The target was a ThiS family protein from Candidatus Methanofastidiosa.

Target sequence: MKILYFGDLKDITLKREEDIEVESIKISDLKNLLSEKYPPLKESFLNDEVRIIVNGKDYSFTGGDKTLISKGFEIALFSPVGGG

Starting binder sequence: SDEFDKAIREVLRIIRDALENGRIDELYDELEEALKELKGYSSGITTDQMAAFIRILKEKAERIEEAETSEEKKKAEGELYAAIYSFAKANGLI

Folding the sequences together gives this model.
Amino acid sequence: MKILYFGDLKDITLKREEDIEVESIKISDLKNLLSEKYPPLKESFLNDEVRIIVNGKDYSFTGGDKTLISKGFEIALFSPVGGG
Amino acid sequence: SDEFDKAIREVLRIIRDALENGRIDELYDELEEALKELKGYSSGITTDQMAAFIRILKEKAERIEEAETSEEKKKAEGELYAAIYSFAKANGLI
């Protein structure tokens, strides 16, 4: 599974992409994994300041936090334009 | 590439500013300027393709401005980010 970091999120992770080797997890599980690896992202997720694109679609159309993701998926993360 | 990351960061900043200050009418020219350097670093993007992308970005920003509820706004924002992802993917930038 590949994670892509856009905009201000790249300043937090210091990388544009990374691979995470998992079988199948929810987006909520991914948020927890990334929050542990990058503590500033925990606050960003809690404040609804991360937008999530799952294989080219906004995650709200795929099931939100309950969206199942697995090997071969691409998850793009953006900082919001609307400020929150 | 650094050029792509920089360009998208600038695109998102420009759109945010336009939405905050009500300057959507100026958005096309500002986005064109921000994406000008990207065209110089990518051999596969034509002038017509760039113009179409800028029009899509402006259209999606207009949907965000027009949204009346938080739910509608979030959905409209998602379409903007999906368009950026699709453009980047189609052109080998990610």

All structures and effects on binding described here were computed, and none was measured.

The first design introduced R9H+K74R into the starting binder, which served as the initial reference. Arg9, in helix 1, had touched target Gly7 and formed a salt bridge with target Asp11, while Lys74, in helix 4, had paired with target Asp48. Predicted binding was improved, and this design became the reference. His9 stayed against Gly7 and hydrogen-bonded to target Asp8. Arg74 kept the salt bridge and also lay against target Arg51, a contact that may have outweighed their like charges, although either change could have supplied the gain.

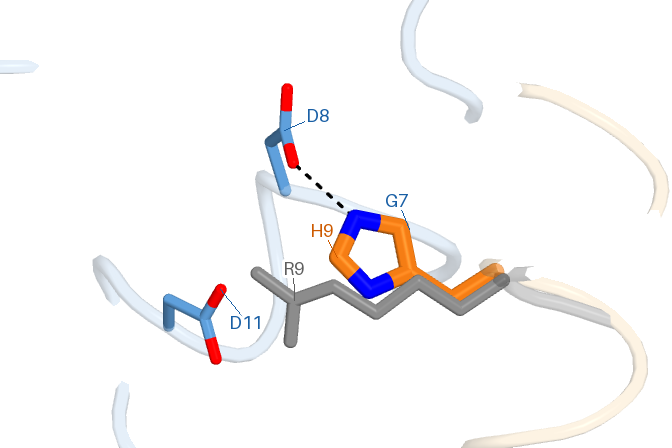
R9H is shown near target Gly7, Asp8 and Asp11, with the old side chain gray, the new one orange and target residues blue. Throughout, dashed lines are the polar contacts of just the one model drawn; the text goes by what most predictions agree on, which may be fewer bonds.

K75F+E77Y altered helix 4, where Lys75 had rested on target Phe61 and Glu77 had formed a salt bridge with target Arg51. The design ranked far lower and was dropped. No reliable binding pose emerged. Loss of the charge pair was a plausible cause, as was the bulk of the new rings.

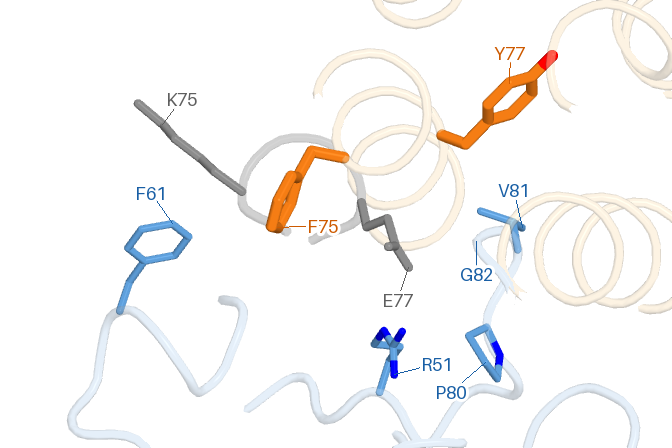
K75F+E77Y is overlaid on the earlier pose, near target Arg51, Phe61 and Val81.

I15L+G78N replaced Ile15, which had contacted target Val81 from helix 1, and Gly78, which had only grazed target Ile53 and Asp58 from helix 4. The pair was predicted to impair binding and was not kept. Leu15 scarcely reached Val81, whereas Asn78 met both of its neighbors and hydrogen-bonded to Asp58. Weaker nonpolar packing, or crowding where glycine had left room, may have outweighed that bond.

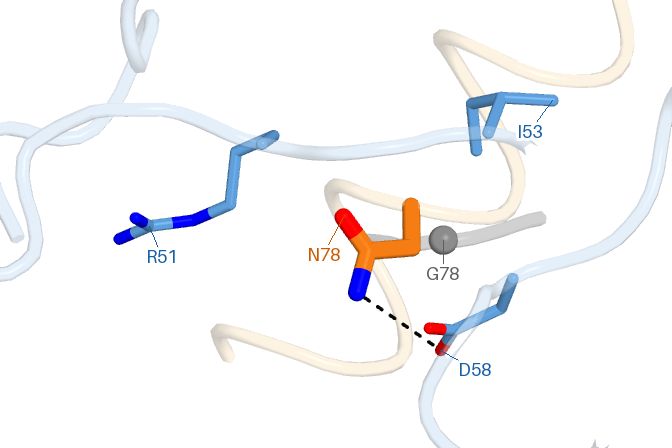
G78N is shown with target Arg51, Ile53 and Asp58.

L12K changed a helix 1 leucine that had lain against target Phe78 and Val81. This change was predicted to stabilize the complex and entered the reference. Lys12 still touched Val81 and added hydrogen bonds to target Ser79 and the backbone of Pro80, while binder His9 lost its contacts. Lysine probably suited the target's C-terminal tail because its carbon chain could cover the valine while its amino group reached exposed oxygens.

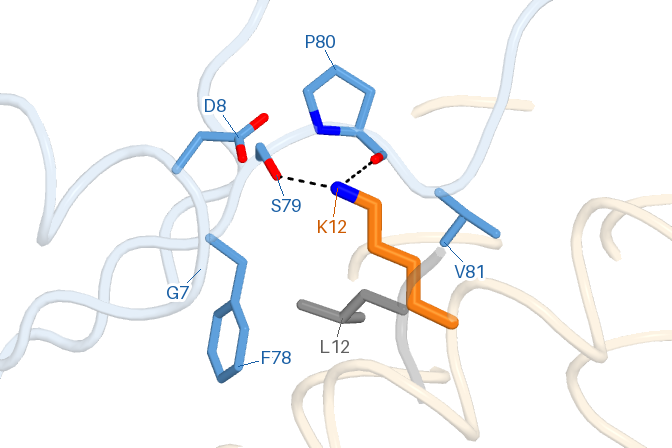
L12K is shown with target Phe78, Ser79, Pro80 and Val81.

The next design was S43P+Y81F+S86N. Ser43, in a loop, had no lasting target contact, and Ser86, in helix 4, had brushed target Gly56. Tyr81, on the same helix, had sat among target Arg51, Ile53, Phe78, Ser79 and Val81, hydrogen-bonding to the Ser79 backbone. The design ranked higher, and all three changes were carried forward. Phe81 retained the packing and extended it to target Pro80, Asn86 bonded to the Gly56 backbone, and binder Lys12 gained a bond to the Ser79 backbone. Removing the tyrosine hydroxyl may have freed that site for the lysine, but no change was tested separately.

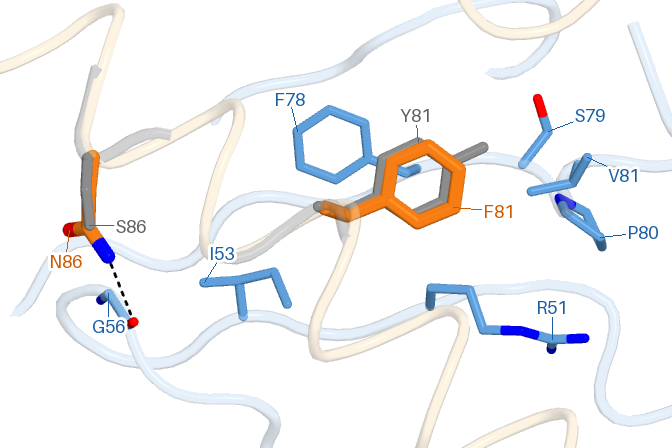
Y81F+S86N is shown with target Arg51, Ile53, Gly56, Phe78 and Ser79.

S70K replaced a helix 4 serine with no persistent target contact. Predicted binding was unchanged, and the reference stood. Lys70 also made no steady contact, so its charge presumably had nothing to act on.

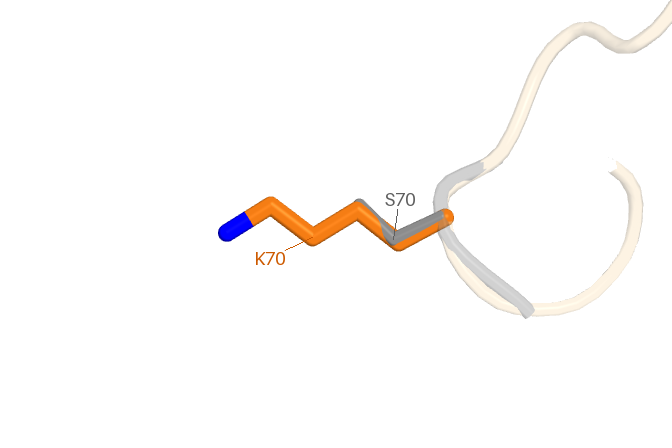
S70K is shown, with no target residue close enough to be drawn.

In D5E+S42Q, the original Asp5 in helix 1 had formed salt bridges with target Lys10 and Arg16, while loop residue Ser42 had lain outside the interface. The design ranked about level with the reference and was not adopted. Glu5 preserved both bridges and Gln42 found no partner, suggesting that the longer acid did the same job.

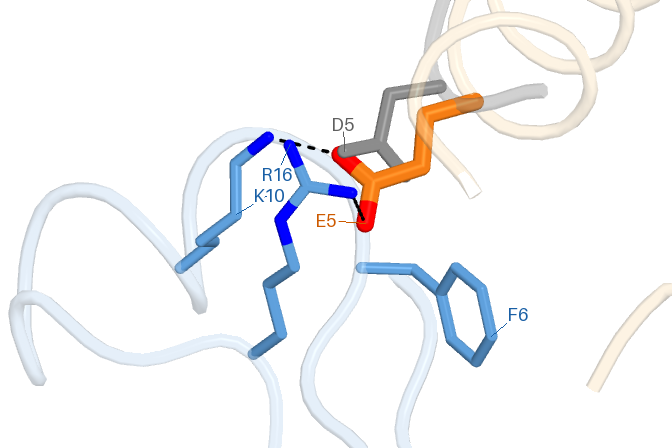
D5E is shown with target Phe6, Lys10 and Arg16.

K12Y+R74K changed Lys12, which had hydrogen-bonded to target Ser79, Pro80 and Gly84 and touched Val81, and Arg74, which had rested on target Asp48 and Arg51. Predicted binding was reduced, so both original residues stayed. Tyr12 lay against target Gly7, Phe78, Ser79 and Val81 but kept only the bond to the Ser79 backbone. Lys74 retained the packing and paired with Asp48. The thinner hydrogen bonding along the tail was the likelier cause, although the changes were not separated.

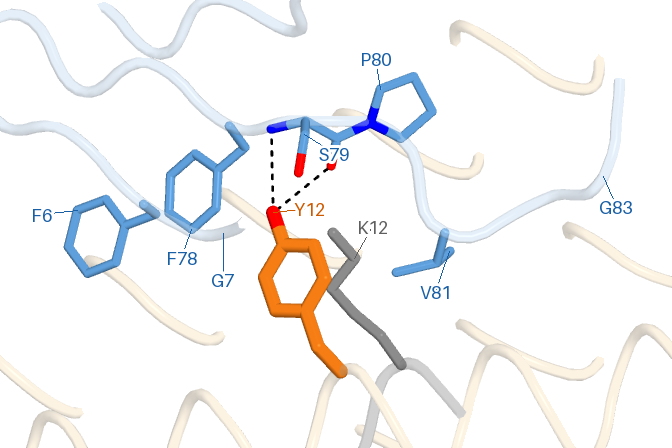
K12Y is shown with target Gly7, Phe78, Ser79, Pro80 and Val81.

R74E+F81Y changed Arg74, beside target Asp48 and Arg51, and Phe81, which had contacted target Arg51, Ile53 and the stretch from Phe78 to Val81. The combination was predicted to destabilize the complex and was set aside. Glu74 placed a negative charge near Asp48. Tyr81 bonded to the target Ser79 backbone, and binder Lys12 lost its bond there. Charge repulsion and competition for that backbone could each have contributed.

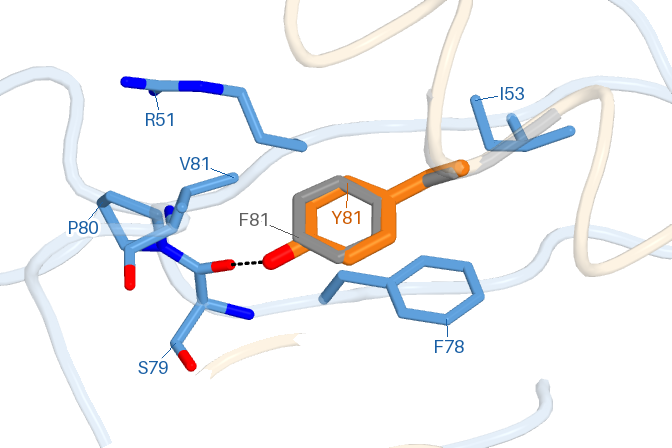
F81Y is shown with target Arg51, Ile53, Phe78, Ser79 and Val81.

D5E+D17N lengthened Asp5, the partner of target Lys10 and Arg16, and neutralized Asp17, a helix 1 residue with no stable target contact. No appreciable effect on binding was predicted, and the reference was retained. Glu5 again held both salt bridges and Asn17 stayed out of contact, which probably explained the similar ranking.

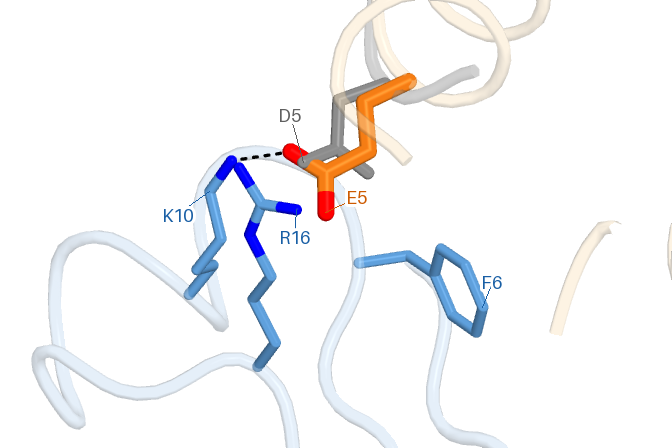
D5E is shown beside target Lys10, Arg16 and Phe6.

D2N+S42Q+K89R combined the noncontacting loop position with changes to two salt bridges, from Asp2 in helix 1 to target Arg16 and from Lys89 in helix 4 to target Glu74. The ranking was essentially unchanged, and none was kept. Neither Asn2 nor Gln42 engaged the target. Arg89 maintained the bridge to Glu74 but approached the like-charged target Lys2. The Asp2 bridge appeared dispensable, perhaps because binder Asp5 also paired with that arginine.

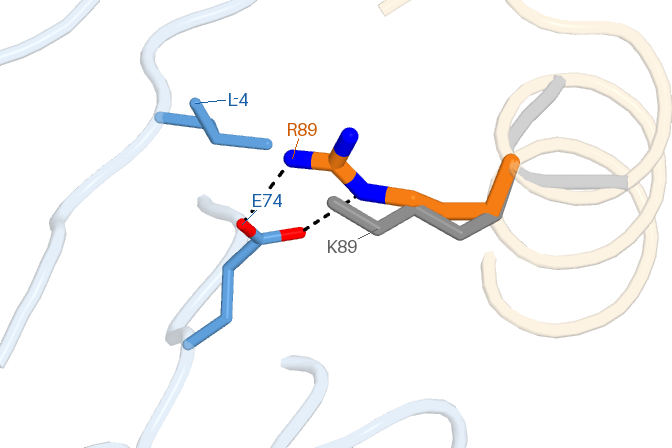
K89R is shown with target Leu4 and Glu74.

R74K+E79M+F81A altered helix 4, where Arg74 had touched target Asp48 and Arg51, Glu79 had leaned on target Phe61, and Phe81 had spanned target Arg51, Ile53 and the tail. Predicted binding was sharply reduced, and the design was discarded. Lys74 paired with Asp48, Met79 hardly reached Phe61, and Ala81 touched only target Ile53 and Phe78. Binder Phe4 and Ile8 also lost contact with target Phe6. The space vacated by the ring at position 81 was probably the main cost, though it was not isolated.

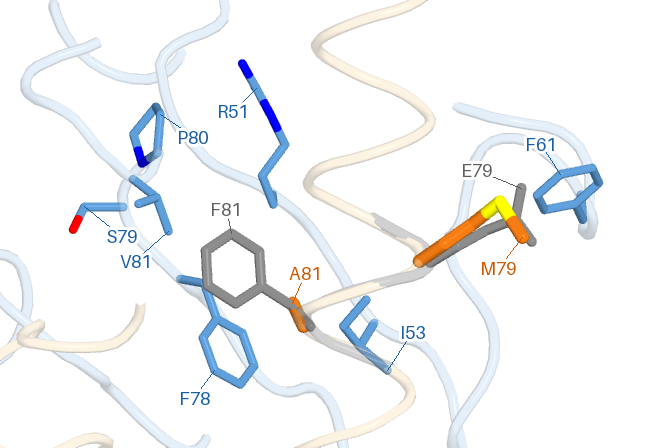
E79M+F81A is shown with target Arg51, Ile53, Phe61, Phe78 and Val81.

K12T+Y85L replaced Lys12, with its hydrogen bonds to the target tail, and Tyr85 in helix 4, which had covered target Leu4, Ile53, Gly56, Glu74 and Ala76 and hydrogen-bonded to Glu74. These changes were predicted to impair binding severely and were not retained. Thr12 touched only target Val81, while Leu85 met target Phe6, Ile53 and Ala76 without a hydrogen bond. Both shorter side chains apparently fell short of the former polar partners.

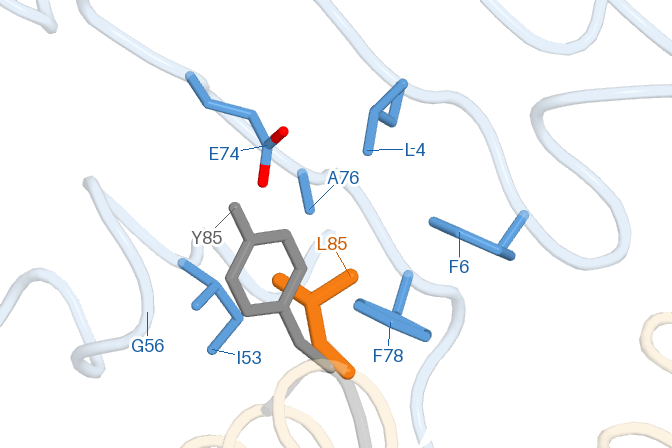
Y85L is shown with target Leu4, Phe6, Ile53, Glu74 and Ala76.

I8F+A82E+Y85Q changed Ile8, which had contacted target Phe6 from helix 1, Ala82, which had faced target Ile53 from helix 4, and Tyr85, which had lain across the target's strands. The design ranked far below the reference and was dropped. Its placement on the target could not be modelled with confidence. A charge against Ile53, loss of the tyrosine ring or crowding at Phe6 could each have been responsible.

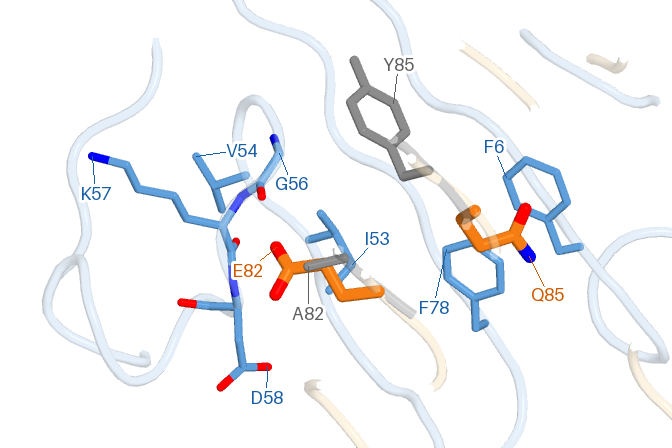
A82E+Y85Q is overlaid on the earlier pose, near target Phe6, Ile53, Gly56 and Asp58.

D5S+F81W replaced Asp5, paired with target Lys10 and Arg16, and Phe81, seated between target Arg51, Ile53 and the tail. The design was predicted to destabilize the complex, leaving the reference in place. Ser5 lost both salt bridges and only grazed Lys10. Trp81 kept much of the packing but bonded to the target Ser79 backbone, and binder Lys12 lost that bond, as it had with Tyr81. Either the missing charge or the competing donor may have accounted for the decline.

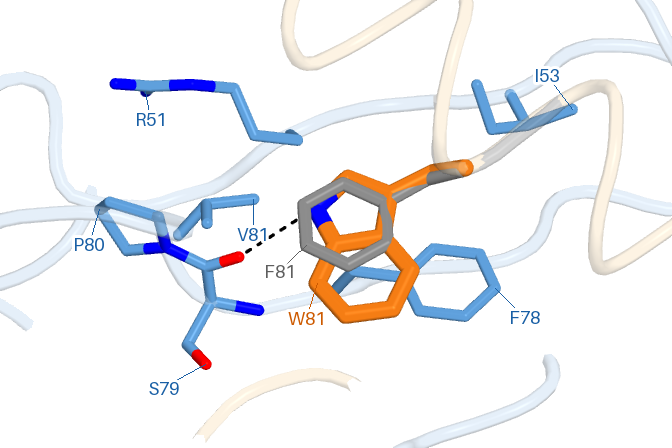
F81W is shown with target Arg51, Ile53, Phe78, Ser79 and Val81.

D5E was then tested alone, at the aspartate bridging target Lys10 and Arg16. Predicted binding stayed about the same, and Asp5 was kept. Glu5 formed the same salt bridges, indicating that this position tolerated either length of acid.

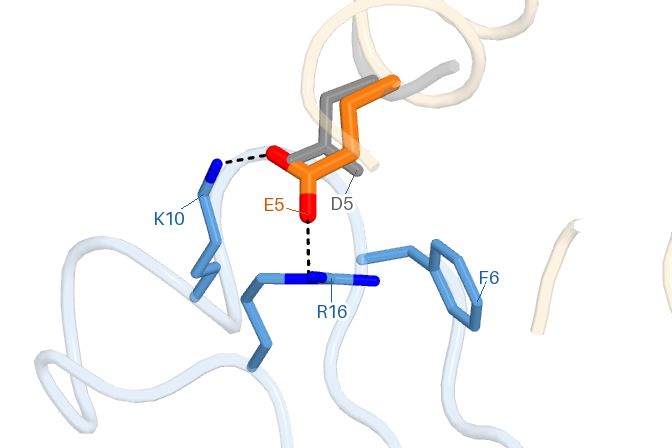
The single change D5E is shown with target Phe6, Lys10 and Arg16.

K75H+E77A changed Lys75, which had lightly touched target Asp58 and Ser60, and Glu77, which had paired with target Arg51 and both contacted Val81 and hydrogen-bonded to its backbone. Predicted binding was greatly reduced, and the design was not adopted. As with K75F+E77Y, no dependable pose was obtained. Glu77 had the more substantial contacts and was the likelier essential residue, but both designs also removed Lys75.

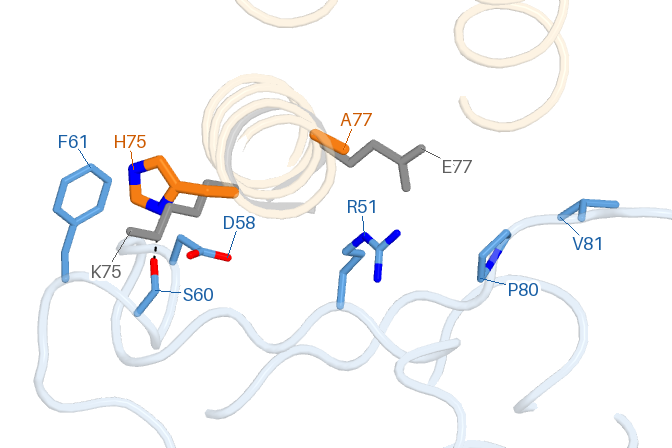
K75H+E77A is shown with target Arg51, Asp58, Ser60 and Val81.

The best design carried R9H+L12K+S43P+K74R+Y81F+S86N. It ranked far higher than the starting binder, and its interface was predicted with confidence.

Best binder sequence: SDEFDKAIHEVKRIIRDALENGRIDELYDELEEALKELKGYSPGITTDQMAAFIRILKEKAERIEEAETSEEKRKAEGELFAAIYNFAKANGLI

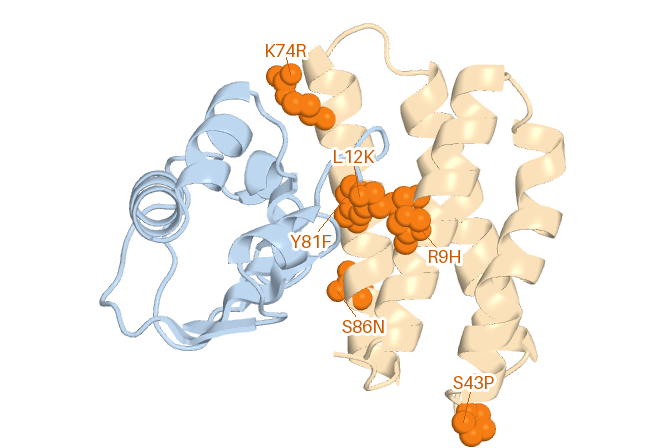
The whole final complex is shown with the target pale blue, the binder pale orange and side chains that differ from the start as orange spheres.

Overall, the predictions favored a binder that covered the target's nonpolar strands with helix 4 and held its C-terminal tail through hydrogen bonds. On helix 4, they favored phenylalanine at position 81 over target Ile53 and Phe78, a small nonpolar residue at 82, and tyrosine at 85 reaching target Glu74. Binder Glu77 paired with target Arg51, Asn86 bonded to target Gly56, Arg74 lay beside target Asp48, and either lysine or arginine served at 89. On helix 1, lysine at position 12 had the clearest support, from a single change, and bonded to the tail alongside binder Arg16. Either acid at position 5 suited target Lys10 and Arg16, while binder Phe4 and Ile8 covered target Phe6.

The predictions disfavored designs that removed Glu77 with Lys75, replaced Lys12 or Tyr85, or neutralized position 5. They also disfavored those with an acid at 74 or 82, asparagine at 78, or a small or hydrogen-bond-donating residue at 81. These liabilities were all inferred from combined changes, so their individual costs remained uncertain. Changes at the noncontacting positions 17, 42 and 70 offered no predicted gain.